# Fitting a minibinder to an acyl-CoA thioesterase

The surface this binder covers on a Gilvimarinus acyl-CoA thioesterase is a set of glutamate-rich strands, flanked by helices and dotted with hydrophobic side chains. The 72-residue binder meets it mainly with helix 4, helped by helix 3 and a loop.

Target sequence: MLEREDFVRNFPVTIDVDVQWGEMDAFGHVNNVVYYRYFESARIAYMRHISAKGVFDLGRIVPVLAESSCRYLRPVRYPDTLTVGCTITEMQEFGFAQEYEIFSAVQNKVVTTGVARVVLLDKHSKQKALLAPELHEEIKSLEALA

Starting binder: MTLAERLERRAEQAAAGSPEANRRALELFARRSRYPIENPGKYPSDDAFLDDIVFVLVKSLRTVRREEQYLQ

All structures and binding outcomes here are computed, not measured in the lab. Each mutant builds on the working design, the best so far. Residues are the binder's unless labelled as the target's.

## p.Tyr35Leu, p.Lys42Val, p.Asp52Tyr and p.Arg66Val

In helix 3, Tyr35 and Lys42 hold target Glu93. In helix 4, Asp52 pairs with target Lys140, and Arg66 with target Glu99 and Glu101. On this prediction, the mutations would make binding far weaker. No reliable pose emerges, plausibly because several salt bridges vanish together.

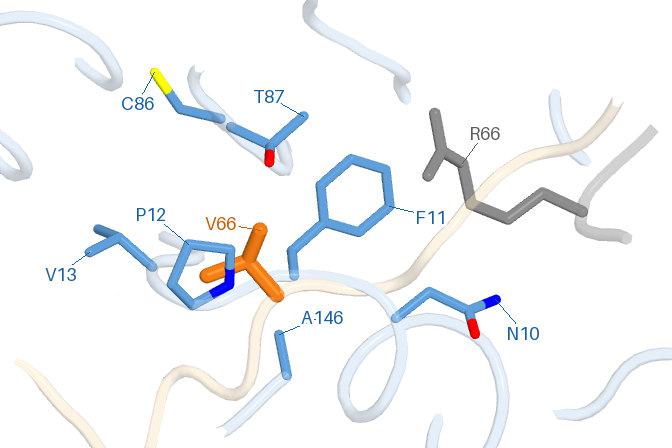
p.Arg66Val overlaid on the earlier pose near target Asn10 and Phe11, with the old side chain gray, the new orange and target residues blue. Throughout, dashed lines are the polar contacts of just the one model drawn; some don't hold up in repeat predictions, and the text doesn't count them.

## p.Lys42Arg, p.Asp52Glu, p.Gln69Arg and p.Tyr70Thr

Lys42 and Asp52 form salt bridges. Near the end of helix 4, Gln69 touches target Leu2 and Asn10, and Tyr70 target Leu2, Glu101 and Val110. Once mutated, the binder is expected to grip far more loosely. Both bridges survive, so lost packing, including against target Leu2, may be responsible.

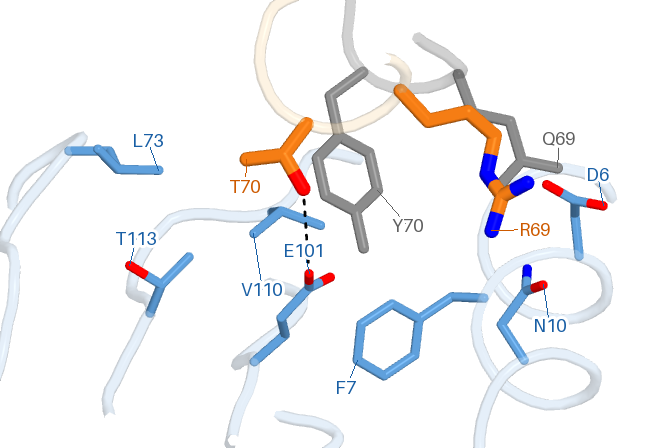
p.Tyr70Thr and p.Gln69Arg near target Asn10, Glu101 and Val110.

## p.Tyr35Glu, p.Asn39Arg and p.Tyr70Arg

Tyr35 rests against target Gln92 and Glu93, Tyr70 hydrogen-bonds to target Glu101, and Asn39 in helix 3 has no steady partner. The mutations leave a weaker predicted binder. Arg70 pairs with target Glu101, but Glu35 and Arg39 find no hold and Arg32 loses its contacts, perhaps outweighing that gain.

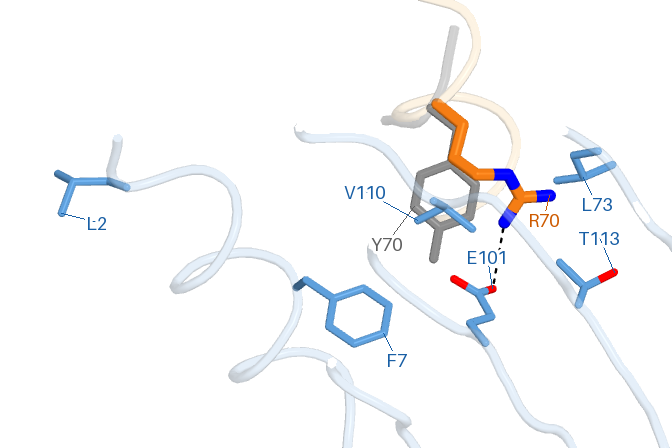
p.Tyr70Arg near target Glu101 and Val110.

## p.Asn39Arg

Only the unengaged Asn39 changes. In our computational screen, this is predicted to weaken binding. Arg39 finds no partner, while Tyr35 loses its hydrogen bond to the target backbone, suggesting that arginine in this setting unsettles helix 3.

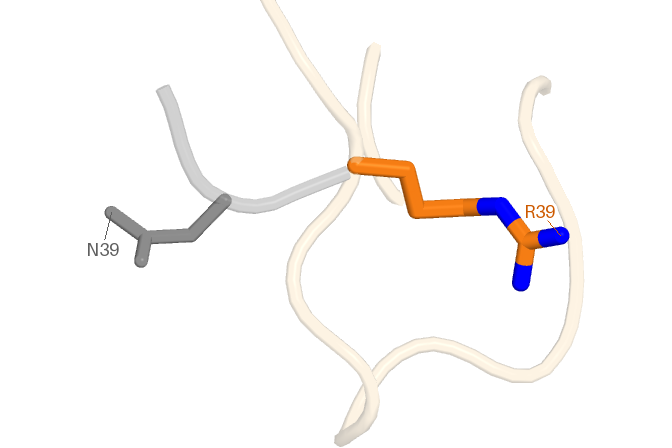
p.Asn39Arg, with the old binder overlaid on the new pose.

## p.Asp52Glu, p.Val56Met, p.Lys59Val and p.Gln69Met

Midway along helix 4, Lys59 contacts target Thr87, Thr89 and Glu143, and Val56 grazes target Thr89. Asp52 and Gln69 make hydrogen bonds on either side. Modelled binding deteriorates sharply, leaving no dependable pose. Valine cannot replace lysine's salt bridge, though any of the four mutations could contribute.

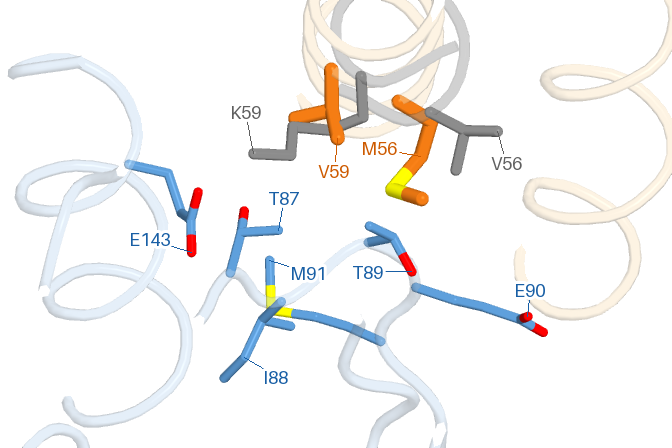
p.Lys59Val and p.Val56Met near target Thr87, Thr89 and Glu143.

## p.Tyr35Glu, p.Asn39Arg and p.Leu71Arg

Of these residues, only Tyr35 steadily touches the target. On this prediction, the trio would make binding weaker. None of the replacements engages and Arg32 lets go, possibly because the tyrosine helps seat this region.

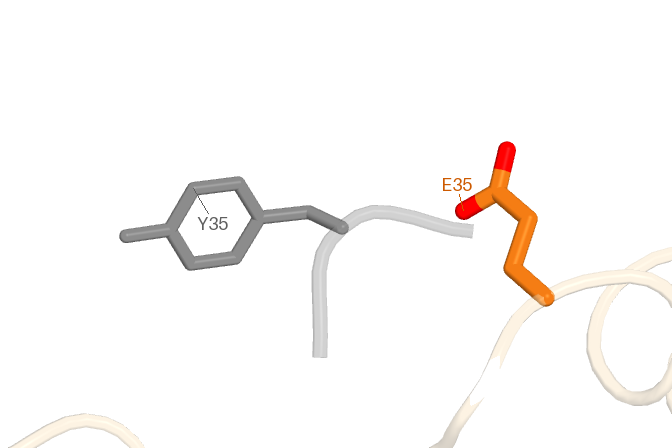
p.Tyr35Glu, with the old binder overlaid on the new pose.

## p.Tyr35Gly, p.Lys42Tyr, p.Arg66Asp and p.Tyr70Phe

Tyr35 and Lys42 share target Glu93, while Arg66 and Tyr70 share target Glu101. With these replaced, the binder is expected to hold far more loosely. Its placement is uncertain, but aspartate facing target glutamates probably turns attraction into repulsion, and glycine may loosen helix 3.

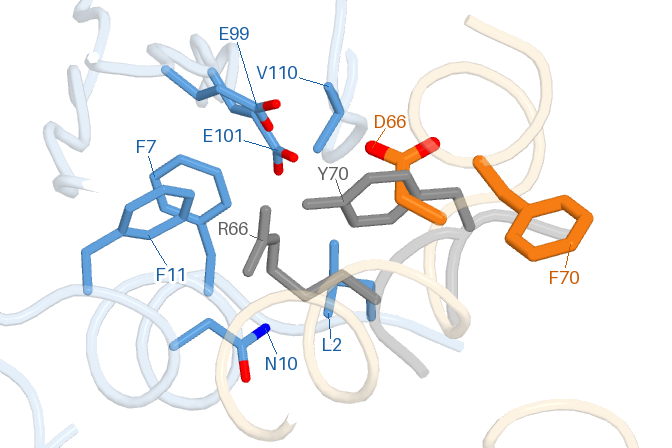
p.Arg66Asp and p.Tyr70Phe overlaid on the earlier pose near target Glu99 and Glu101.

## p.Asp51Glu, p.Asp52Leu, p.Arg62Lys and p.Thr63Tyr

In helix 4, Asp51 and Thr63 skim the target, Asp52 holds target His136 and Lys140, and Arg62 hydrogen-bonds to the backbone of target Glu143 and Ala146. The mutations leave a much weaker predicted binder. Glu51 takes over target Lys140 but nears target Glu137, a like charge. Lys62 keeps only the bond to target Ala146, and Tyr63 leans on target Glu99, which Arg66 releases. The disrupted polar network is a likely cause.

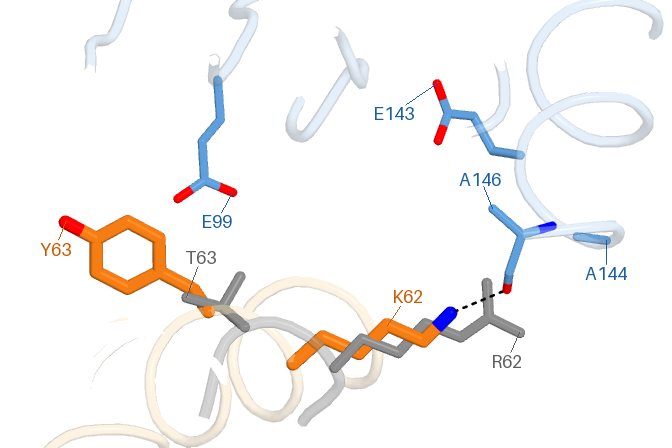
p.Arg62Lys and p.Thr63Tyr near target Glu99, Glu143 and Ala146.

## p.Tyr70Arg

Tyr70, lying against target Leu2, Glu101 and Val110, now changes alone. Our screen predicts stronger binding, and this becomes the working design. Arg70 forms a salt bridge with target Glu101 and still touches target Val110, while Thr63 gains a hydrogen bond to target Glu99. A positive tip on a long stem seems to suit this acidic, partly hydrophobic spot, a benefit its companion mutations apparently mask in the earlier trio.

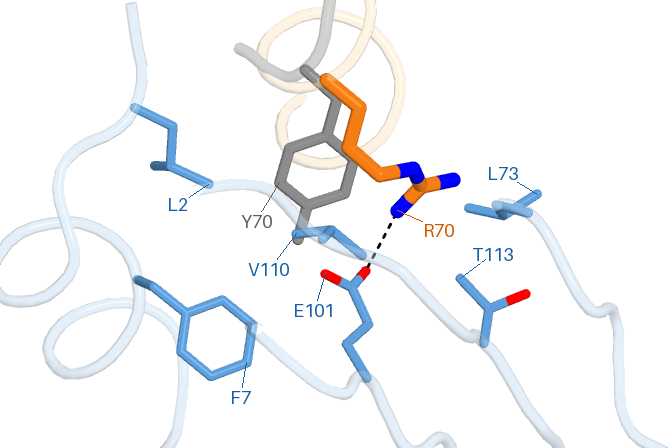
p.Tyr70Arg near target Leu2, Glu101 and Val110.

## p.Val56Leu

Val56 only brushes target Thr89. Computed binding deteriorates with leucine, which merely skims target Thr89 and Glu90. Neighbouring Phe55 loses contact with target Ile88 and Thr89, so the extra bulk may disturb its fit.

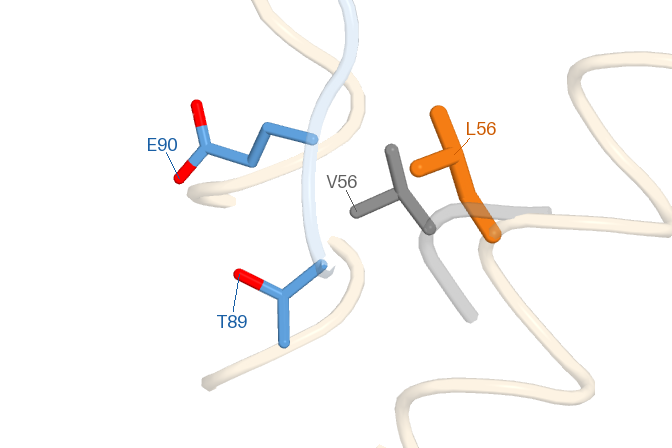
p.Val56Leu near target Thr89 and Glu90.

## p.Ala16Ser, p.Tyr35Glu and p.Asn39Arg

Tyr35 lies against target Gln92 and Glu93, while Asn39 and loop residue Ala16 lack steady contacts. On this prediction, the set would weaken binding. Glu35 retains target Gln92 and Arg39 grazes target Glu93. The cost may lie in losing Tyr35's hydrogen bond and Asp52's salt bridge.

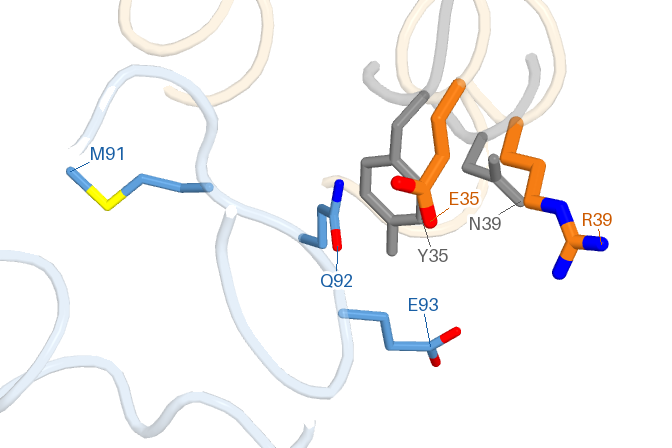
p.Tyr35Glu and p.Asn39Arg near target Gln92 and Glu93.

## p.Arg70Leu

Arg70 engages target Glu101 and Val110. Once it becomes leucine, the binder is expected to grip more loosely. Leu70 keeps only target Val110, suggesting that hydrophobic contact cannot substitute for the charge pair.

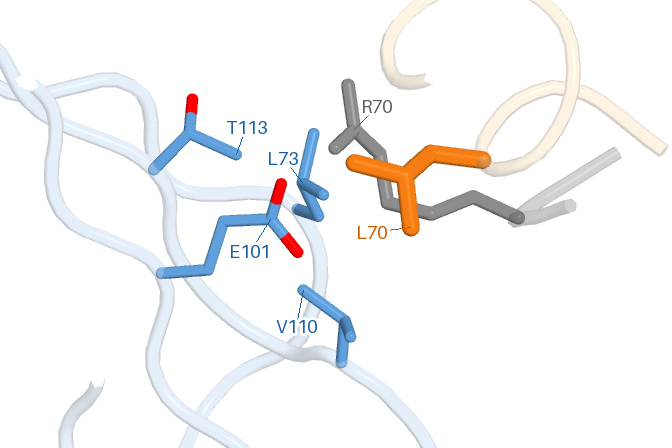
p.Arg70Leu near target Glu101 and Val110.

## p.Tyr35Glu, p.Asn39Arg and p.Pro40Arg

Tyr35 holds target Gln92 and Glu93, whereas Asn39 and Pro40 have no steady partners. The mutations leave a stronger predicted binder, and all three join the working design. Glu35 keeps the hydrogen bond to the backbone of target Glu93. Arg39 now lies along target Gln92 and Glu93 and bonds to the backbone of target Met91. Arg40 makes no lasting contact, but removing proline may let helix 3 settle differently, although that mutation is never tested alone.

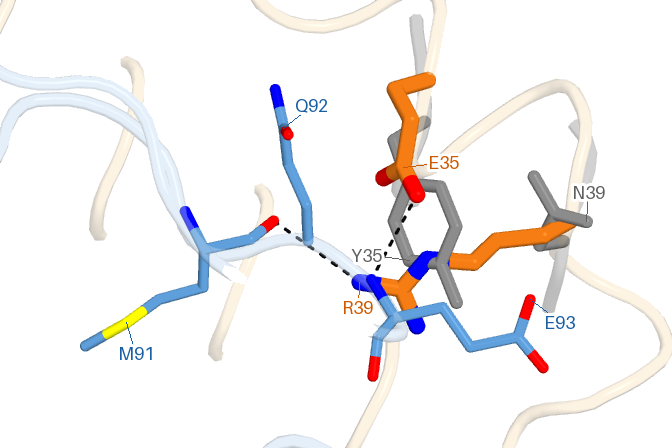
p.Tyr35Glu and p.Asn39Arg near target Met91, Gln92 and Glu93.

## p.Ala15Leu, p.Arg32Thr, p.Leu57Ile and p.Leu71Arg

Only the loop's Arg32 has steady contacts, with target Thr89, Glu90 and Glu99. Our screen predicts stronger binding, and all four mutations carry forward. No replacement engages the target, so direct contacts do not explain the gain. Arg34 and Pro36 now reach target Glu90, hinting at a rearranged loop.

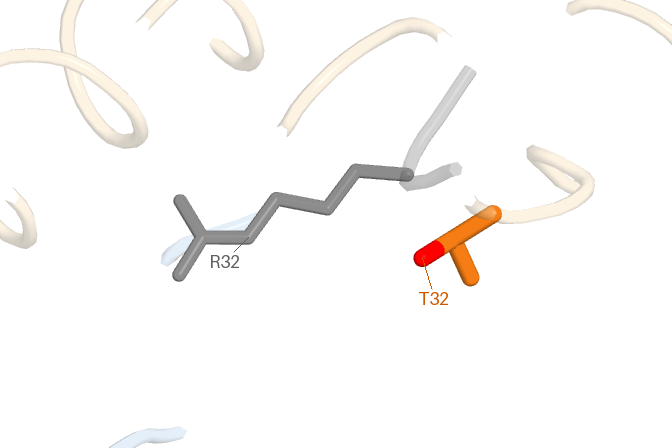
p.Arg32Thr, with the old binder overlaid on the new pose.

## p.Arg34Lys, p.Arg39Val and p.Thr63Asn

Arg34 pairs with target Glu90, Arg39 covers target Gln92 and Glu93, and Thr63 hydrogen-bonds to target Glu99. Predicted binding deteriorates greatly, with no trustworthy pose. Shortening both arginines may put their partners out of reach, though individual effects cannot be separated.

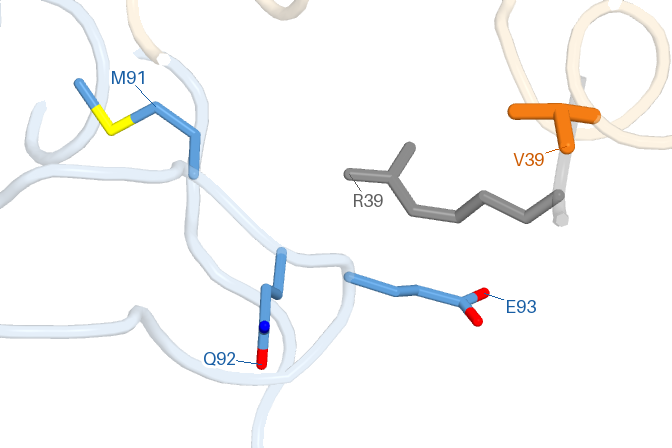
p.Arg39Val overlaid on the earlier pose near target Gln92 and Glu93.

## p.Arg39Leu

Arg39, resting on target Gln92 and Glu93, changes alone. On this prediction, leucine would make binding far weaker. Leu39 finds no hold, and Arg34 and Glu35 lose contacts too. Arginine's length and charge apparently now support this whole region.

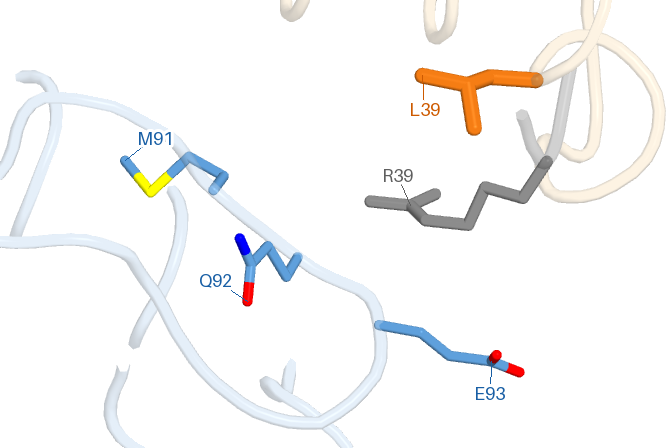
p.Arg39Leu near target Met91, Gln92 and Glu93.

## The resulting design

The best design combines p.Ala15Leu, p.Arg32Thr, p.Tyr35Glu, p.Asn39Arg, p.Pro40Arg, p.Leu57Ile, p.Tyr70Arg and p.Leu71Arg. It is predicted to bind far more strongly than the start, with a confidently modelled interface.

Final binder: MTLAERLERRAEQALAGSPEANRRALELFARTSREPIERRGKYPSDDAFLDDIVFVIVKSLRTVRREEQRRQ

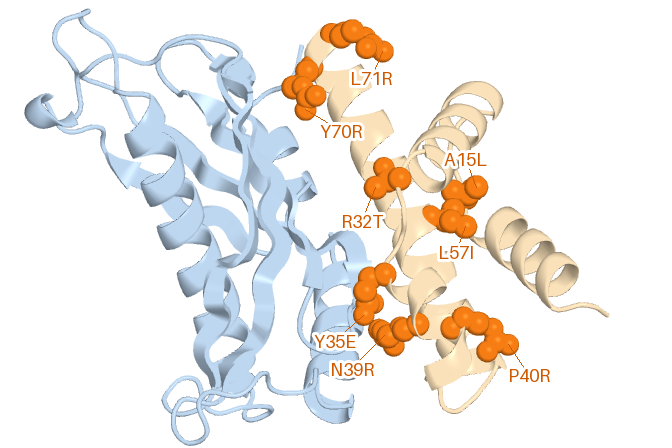
The final complex, with the target pale blue, the binder pale orange and mutated side chains as orange spheres.

## What this target wants

The predictions favor long, positive side chains facing the target's glutamates: Arg34 for target Glu90, Lys42 for target Glu93, Lys59 for target Glu143, and Arg66 and Arg70 around target Glu101. Phe55, never mutated, supplies aromatic packing across target Ile88 to Met91, while Asp52, Arg62, Thr63 and Gln69 add hydrogen bonds. Arg39 is favored in designs carrying both Glu35 and Arg40, but not when introduced alone.

The predictions argue against leucine at binder positions 39, 56 and 70. Less directly, since those mutants bundle several changes, they also discourage removing the positive charges of Lys59 and Arg66.